# Reshaping a nanobody against an archaeal HD domain protein

Our target is an HD domain-containing protein from Archaea. The site is mostly helical, an oily patch bordered by charged side chains and a short loop.

Target sequence: MNKRCEEVLRRYFAEVPFIIEKACELAESMLGEGSHGLSHTIRVLDLALQIGRVEGANLEVLALAAILHDIARPLEDKGRIKDHAQEGARIVRSFLSKLRYPHVDEVAHAIEAHRFSTNIEPRTLEAKILSDADKIDALGAIGIARVFMYAGEKGRSIEDSIKHFEEKILRLKDLMYTETGKRIAQERHKIVEEFVNILKKELI

Starting nanobody: QVQLVETGGGLVQPGGSLRLSCTASGFTFSIIATTWYRQAPGKQRELVAVIISMIDYINYTDSVRGRFTISRDNTKNMVYLQMNSLKPEDTAVYYCNVNRGGSWGQGTQVTVSS

Here is the predicted structure of the unmutated complex.
Amino acid sequence: MNKRCEEVLRRYFAEVPFIIEKACELAESMLGEGSHGLSHTIRVLDLALQIGRVEGANLEVLALAAILHDIARPLEDKGRIKDHAQEGARIVRSFLSKLRYPHVDEVAHAIEAHRFSTNIEPRTLEAKILSDADKIDALGAIGIARVFMYAGEKGRSIEDSIKHFEEKILRLKDLMYTETGKRIAQERHKIVEEFVNILKKELI
Amino acid sequence: QVQLVETGGGLVQPGGSLRLSCTASGFTFSIIATTWYRQAPGKQRELVAVIISMIDYINYTDSVRGRFTISRDNTKNMVYLQMNSLKPEDTAVYYCNVNRGGSWGQGTQVTVSS
């Protein structure tokens, strides 16, 4: 099991369930480096479990959904699939069913519903928390760093990155489902808002 | 320490075939994804094919779909890339990877020319 996966999971599980260990192995093998790589998944796992503990979620379902939510992302980024949430959910249904996990549908639903573009509303607390955690990782200092990592990968200008902050990132705090998610998002939003204001002044 | 070794490259005429092999030390290919990448001179490394053997999941980049086949041999702990109907644009160094340890192997050169 990946050391970073283990370090996070030991804060929430006395013994890490076998199925969660295997999920970390699969996610590591599918995900590389970059703005949507394994490091993002590990941060989302930690955020999701922090929120889930406060909100009373099923932490096992939530951990599996968070670990596996982006595994199809490398396929989507090359235009090979329409949406990594749909293909990811399909892979995850097969994976968890093969390992005889009893709550396959709850994990797959959270993954299907974690992106706005799928038009699938999260119907469960775990799906709502995963959605919140994924958006929160686009906020704060780490969210700022991720925008510019992506800009470097894609040749995006600083000006186009500012447009991305204004059109998407600075609106994310208003899309939270949980009270805990709202609180964290508000705190991180302030950091992004201040950064963008300063950056725009320096570019003149 | 996980190590992956690519073999099976070579020089071949257009329309020819090659089979690439990926061998591993330090783990078994059963549960994880194994990906073939390629890198042509002056270009970025690109995904070619992926296999998740436990669930029989396979996907390919469009330019090789129908010509290349990724597979696993459970008895030999190997992953293969069968490359048929090879074209000059398939010329590249080919790598297999499981994204463990963060390093790339030496790869195997495939050259398609007359």

Every structure and binding verdict here comes from computation rather than experiment. Numbering runs sequentially along each chain, not by an antibody scheme.

At the start, the binder's CDR1 lies against target Lys22, Glu25, Ser29, Met30 and Phe95. CDR2 covers the oily patch, including Leu26, Leu75, Ile91 and Phe95, and CDR3 meets Glu28, Ser29 and Leu31. We compare each candidate with the current lead, initially this design.

## R100H

The binder with R100H is predicted to outbind the starting design and becomes the current lead. In CDR3, Arg100 forms a salt bridge with target Glu28, which histidine only grazes. The pose shifts: binder Ile32 gains target Leu26 and Phe95, and binder Thr35 hydrogen-bonds to the Ser29 backbone, while some other CDR1 packing goes. The new seating may be worth more than the salt bridge.

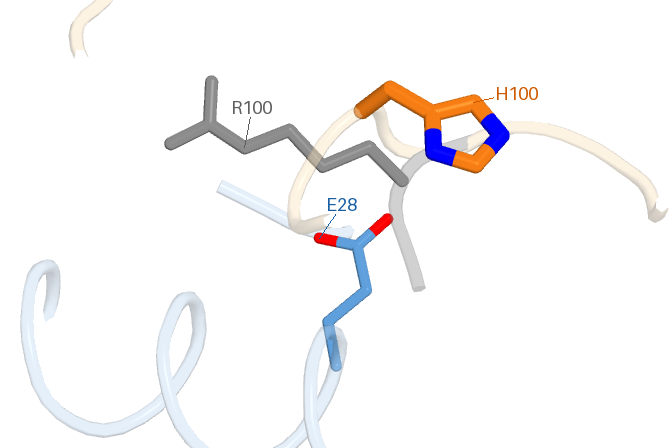
R100H near target Glu28, with the old binder laid onto the new pose, the old side chain gray, the new one orange and target residues blue. The close-ups each come from a single predicted structure, whose polar contacts are dashed; the description keeps to bonds found in a majority of the models.

## N99R and H100P

With N99R and H100P, binding would probably be severely compromised. Binder Asn99 touches target Glu25 and makes a backbone hydrogen bond to Ser29. In a different pose, the longer arginine reaches Met30 and Pro74 instead, and Pro100 just brushes Ser29. We cannot separate the two effects.

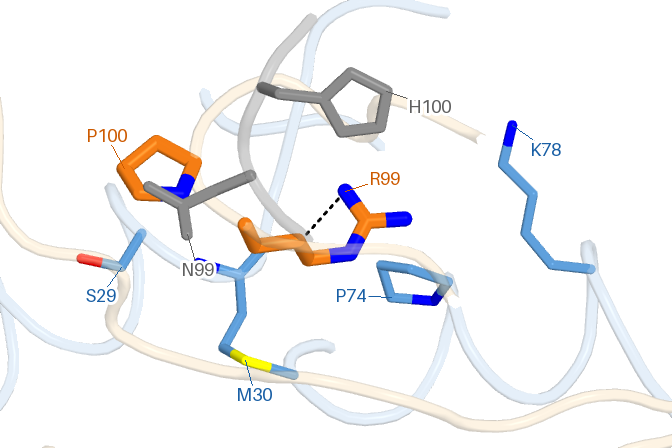
N99R and H100P near target Ser29, Met30 and Pro74, with the old binder laid onto the new pose.

## I52V, N99F and G101S

Computationally, the binder carrying I52V, N99F and G101S binds far less favorably than the current lead. No reliable pose emerges. Valine shortens a CDR2 side chain resting on target Leu26 and Met30, while the other substitutions alter residues whose backbone hydrogen bonds hold Ser29 and Glu28. Any of them could be responsible.

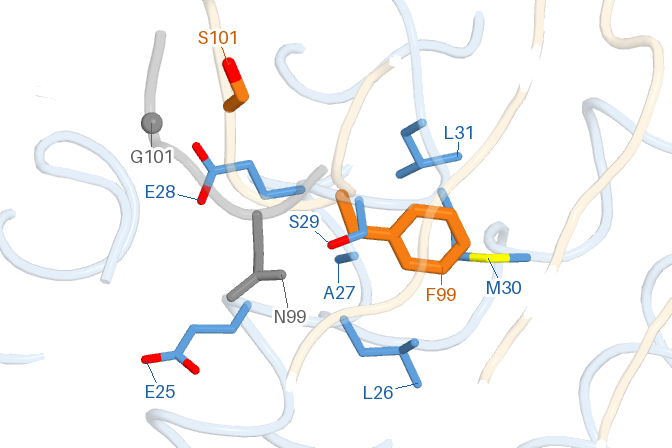
N99F and G101S on the earlier pose, beside target Glu25 through Leu31.

## Y57F, N59I and V98D

The affinity of the Y57F, N59I and V98D variant is estimated to be much lower than the current lead's. Its placement is uncertain. Binder Tyr57 and Asn59 both hydrogen-bond to target Glu87, which neither new side chain can do. Asp98 may also bring negative charge too near target Glu28.

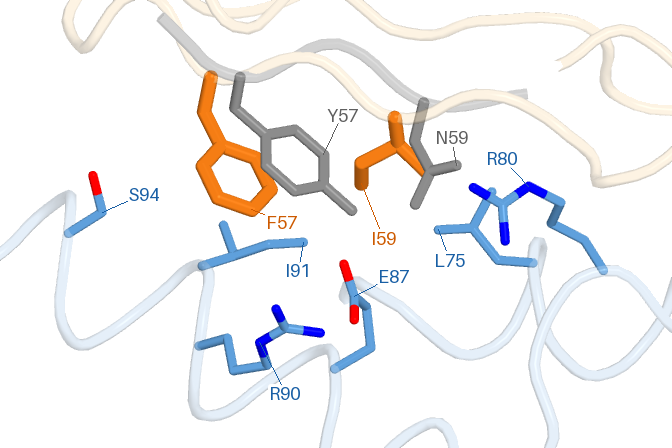
Y57F and N59I near target Leu75, Glu87 and Ile91.

## G101S

The binder with G101S alone is predicted to underperform the current lead by a wide margin. Glycine's backbone hydrogen bond to target Glu28 disappears, and serine finds no lasting partner. The pose shifts, undoing the CDR1 gains that came with R100H. This version of CDR3 may need glycine's flexibility.

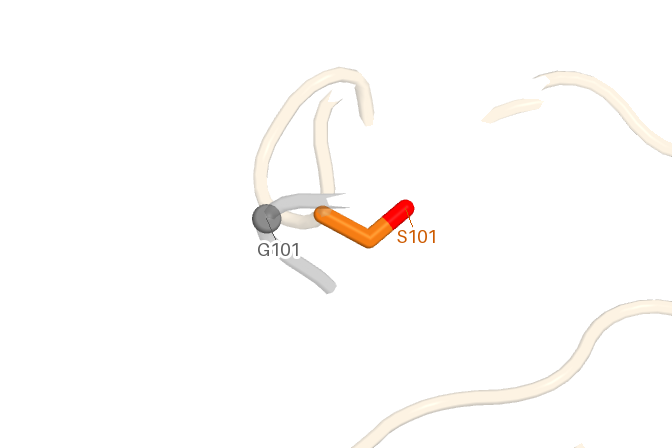
G101S, with the old binder laid onto the new pose and no target residue close enough to draw.

## I32H and A33H

If we make I32H and A33H, binding would probably suffer badly. The model cannot settle on a pose. Binder Ile32 lies against target Lys22, Glu25, Leu26 and Phe95, with little Ala33 close to Leu26 and Ser29. Polar rings may fit this close, partly oily surface poorly.

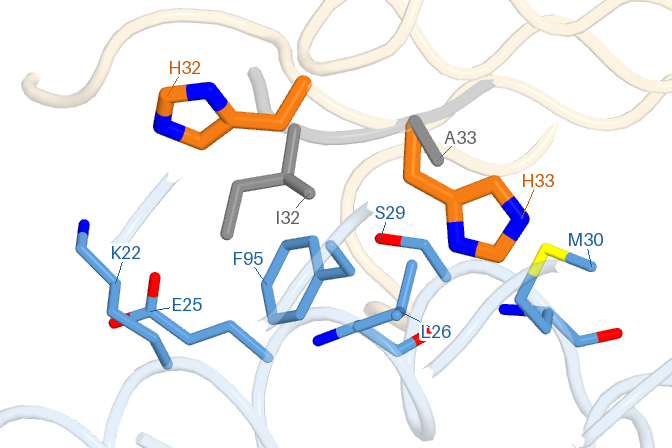
I32H and A33H on the earlier pose, near target Glu25, Leu26, Ser29 and Phe95.

## I55W, V98S and N99T

In the calculations, I55W, V98S and N99T together compare very unfavorably with the current lead. There is no dependable pose to inspect. Tryptophan may crowd target Ser94, where binder Ile55 rests, and the CDR3 changes may disturb the hold near Glu25 and Ser29.

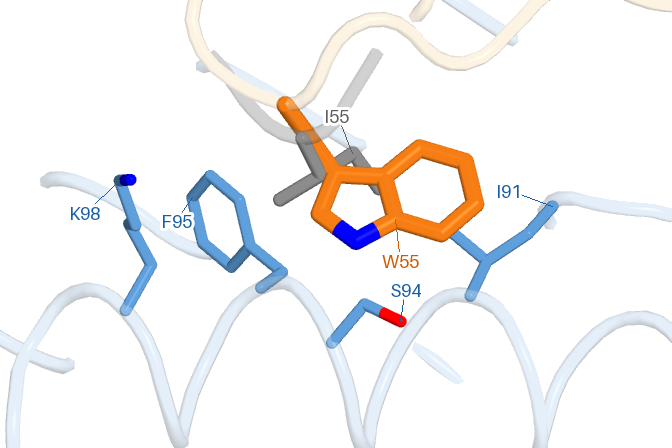
I55W on the earlier pose, near target Ile91, Ser94 and Phe95.

## V98Q, H100P and G101S

The V98Q, H100P and G101S variant has a higher estimated affinity than the current lead, and takes its place. Gln98, like valine, only skims target Glu28 and Ser29. But Pro100 now nestles against Ser29, Leu31 and Gly32, and Ser101 reaches Gly32 and Leu38. Binder Ala33 gains packing on Ser29 and Met30, although Ile32 leaves Leu26 and Phe95.

Notice that G101S fared poorly alone, as did H100P beside Arg99. Proline may stiffen CDR3 into a shape that suits serine, but the credit belongs to the combination.

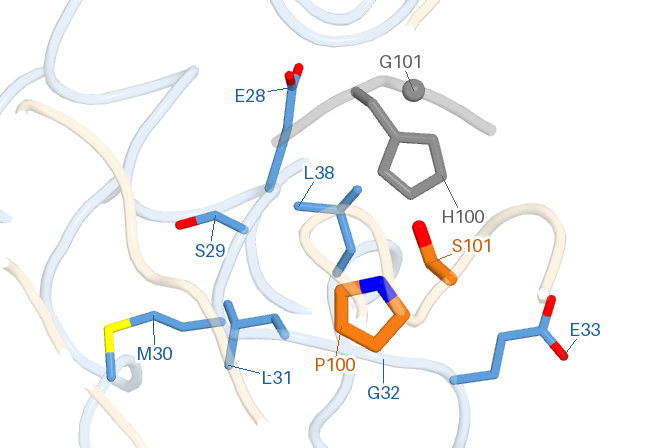
H100P and G101S near target Ser29, Leu31, Gly32 and Leu38, with the old binder laid onto the new pose.

## I31M, P100Q and S101R

The binder with I31M, P100Q and S101R is predicted to fall far short of the current lead. In CDR1, Met31 packs against target Lys22 and Leu99, where isoleucine made only light contacts nearby. However, Gln100 has no stable partner and Arg101 merely brushes Glu33. Losing the fit around target Gly32 plausibly outweighs the gain.

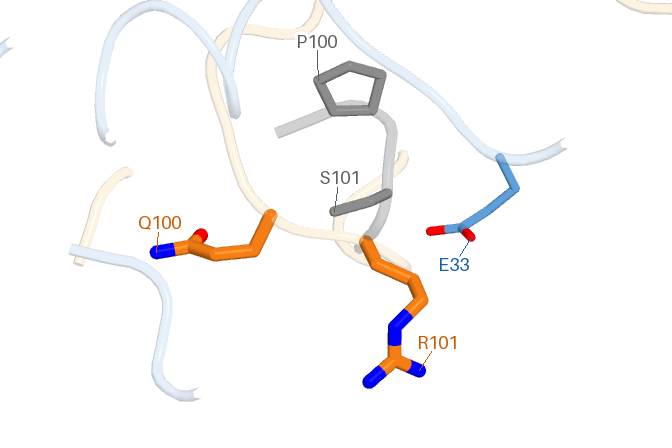
P100Q and S101R near target Glu33, with the old binder laid onto the new pose.

## I31V, T35I and Y57M

With I31V, T35I and Y57M, binding would probably be greatly weakened. The pose changes, leaving binder Val31 without steady contact and Ile35 against target Glu25 and Ser29. Tyr57 spans Leu75, Glu87, Arg90 and Ile91, but methionine, unable to donate a hydrogen bond to Glu87, sits by Met30 and Pro74.

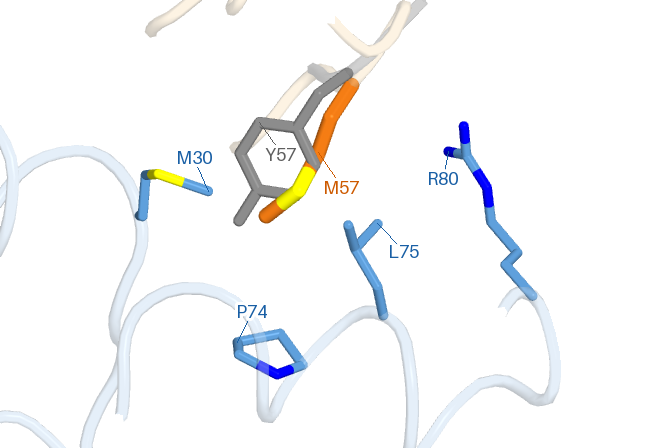
Y57M near target Met30, Pro74 and Leu75, with the old binder laid onto the new pose.

## A33V

Computationally, the binder carrying A33V binds much less well than the current lead. Valine still touches target Ser29 and Met30, but alanine's backbone hydrogen bond to Ser29 is gone, and neighboring Ile32 loses Glu25 and Ser29. The branched side chain probably props CDR1 away from the helix.

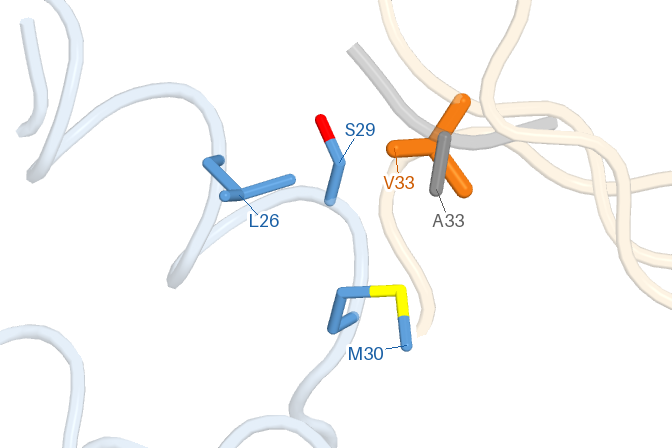
A33V beside target Leu26, Ser29 and Met30.

## I32V, I52L and S101R

For I32V, I52L and S101R, estimated affinity is far below the current lead's. Binder Val32 keeps target Glu25 and Ser29, and Leu52 keeps Leu26. Arg101 even adds hydrogen bonds to the backbone of Glu28 and Leu31, though Pro100 loses Ser29. The contacts do not explain so large a drop.

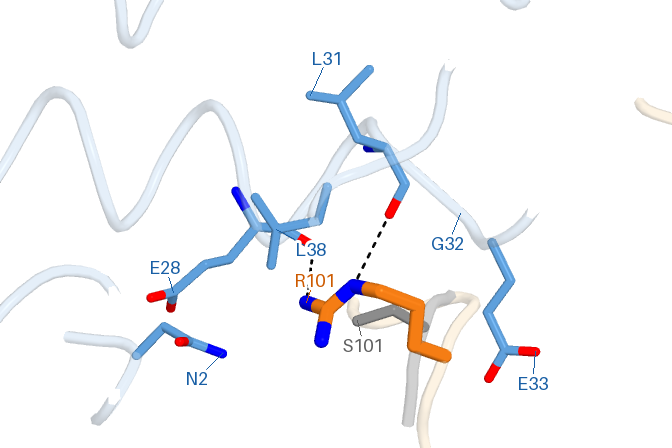
S101R near target Glu28, Leu31, Gly32, Glu33 and Leu38.

## I52A

The binder with I52A is predicted to trail the current lead badly. Isoleucine rests on target Leu26, while alanine makes no persistent contact. Binder Asp56 gains a salt bridge to Lys98, and Val50 and Asn59 gain Leu75, but these apparently cannot replace the lost hydrophobic packing.

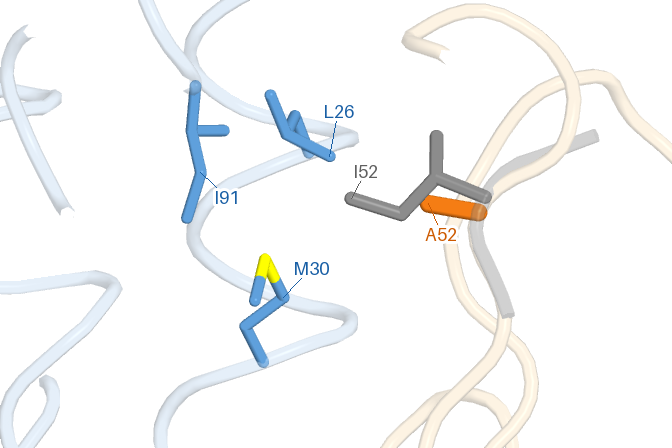
I52A near target Leu26, Met30 and Ile91.

## I55V and S101G

If we make I55V and S101G, binding would probably be heavily impaired. The shorter Val55 keeps target Ser94 but trades Ile91 for Phe95. Gly101 loses Leu38 and only skims Leu31, Gly32 and Glu33. Glycine suited the earlier CDR3 and may not suit this one, though Val55 could equally be responsible.

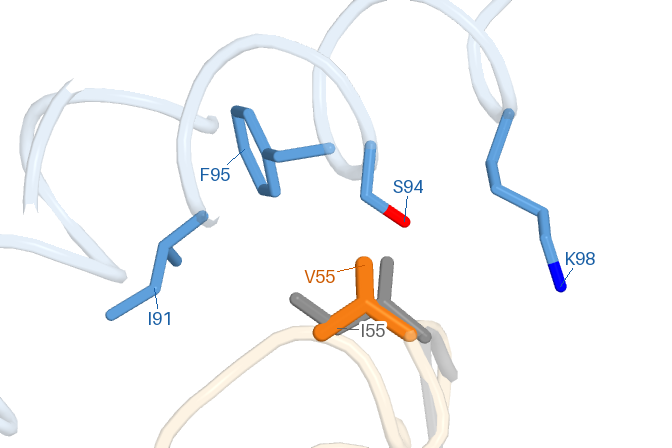
I55V near target Ile91, Ser94 and Phe95.

## I32R and M54F

In the calculations, the binder carrying I32R and M54F compares favorably with the current lead, and we carry both forward. Arg32 preserves the packing on target Glu25 and Ser29 and adds a salt bridge to Glu28. In CDR2, Phe54 covers Phe95, Lys98 and Leu99 as methionine did, adding a backbone hydrogen bond to Lys98. A cation suits the acidic edge and a ring suits the oily patch, so either or both may help.

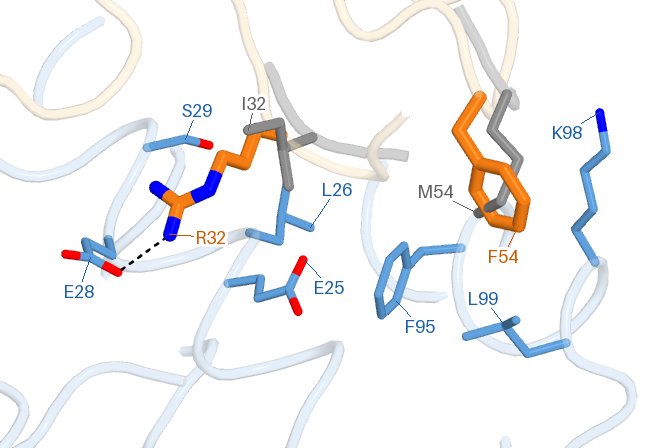
I32R and M54F near target Glu25, Glu28, Phe95, Lys98 and Leu99.

## R32L, N59L and P100T

The R32L, N59L and P100T variant's affinity is estimated to be much lower than the current lead's. Leu32 retains packing but forfeits the salt bridge to target Glu28. Leu59 exchanges a hydrogen bond to Glu87 for contact with Leu75 and Arg80. Thr100 gives up proline's fit against Ser29, Leu31 and Gly32, and each loss could contribute.

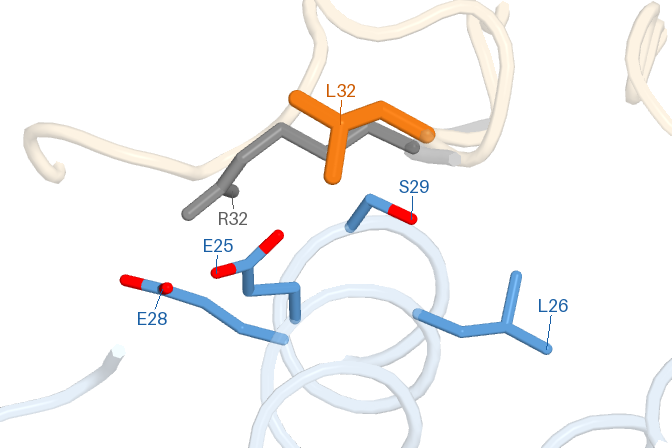
R32L near target Glu25, Glu28 and Ser29.

## I31V, F54W and Y57R

The binder with I31V, F54W and Y57R is predicted to underperform the current lead. Val31 keeps target Lys22 and Phe95 and adds Glu25. Trp54 holds Lys98 but loses Phe95 and Leu99. Arg57 forms a salt bridge with Glu87, yet abandons Leu75 and Ile91 and approaches the like-charged Arg90. Lost packing and repulsion may outweigh the new attraction.

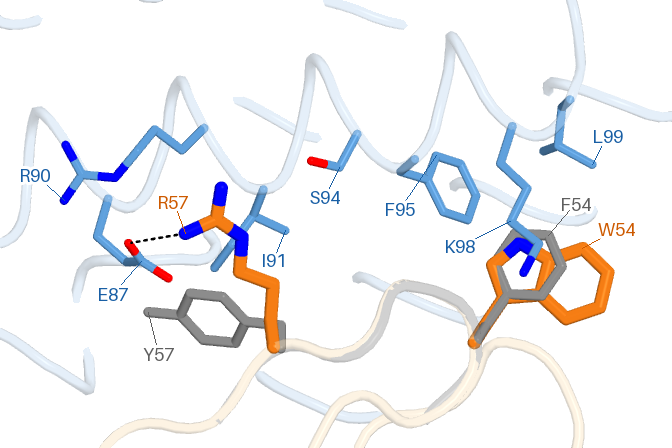
Y57R and F54W near target Glu87, Arg90, Phe95 and Lys98.

## I52W and I55R

With I52W and I55R, binding would probably be seriously compromised. No trustworthy pose appears. Tryptophan may overfill the space at target Leu26 and Met30, while arginine brings charge to where isoleucine covers Ile91, Ser94 and Phe95.

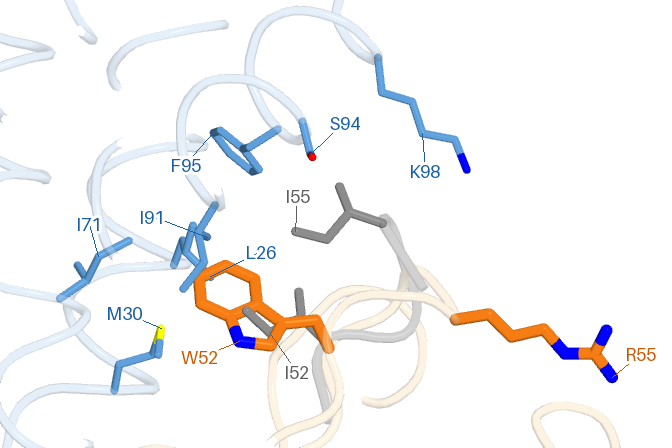
I52W and I55R on the earlier pose, near target Leu26, Met30, Ile91 and Phe95.

## What this target wants

The best design overall carries I32R, M54F, V98Q, R100P and G101S relative to the start. It is predicted to bind far better, with a confidently modelled interface.

Final sequence: QVQLVETGGGLVQPGGSLRLSCTASGFTFSIRATTWYRQAPGKQRELVAVIISFIDYINYTDSVRGRFTISRDNTKNMVYLQMNSLKPEDTAVYYCNQNPSGSWGQGTQVTVSS

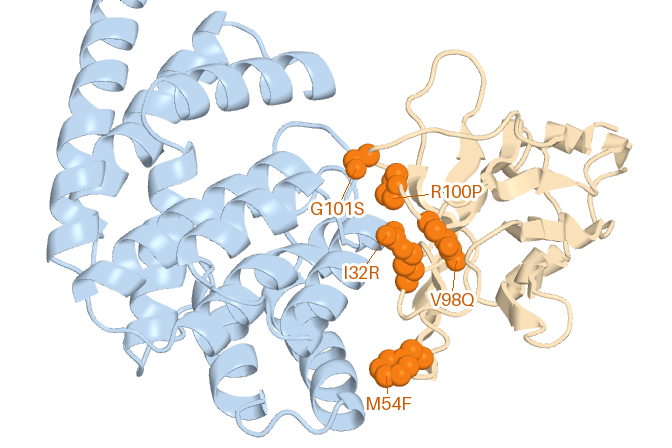
The final complex, with the target pale blue, the binder pale orange and side chains that differ from the start as orange spheres.

The predictions favor a hydrophobic CDR2: binder Ile52 on target Leu26 and Met30, Phe54 on Phe95 and Leu99, and Ile55 on Ile91 and Phe95. Beside them, Tyr57 combines packing with a hydrogen bond to Glu87, which Asn59 also holds. In CDR1, they favor Ile31 against Lys22 and Phe95, tiny Ala33 for a close approach to Ser29, and positive Arg32 facing Glu28. In CDR3, they favor keeping Asn99 and taking Gln98, Pro100 and Ser101 as a set, the last two fitting around target Gly32.

The clearest predicted hazards, each tested alone, are enlarging position 33, shrinking position 52 to alanine, and adding Ser101 without its partners. Mixed candidates also caution against tryptophan or added positive charge in CDR2, and against stripping Glu87 of its hydrogen-bond partners.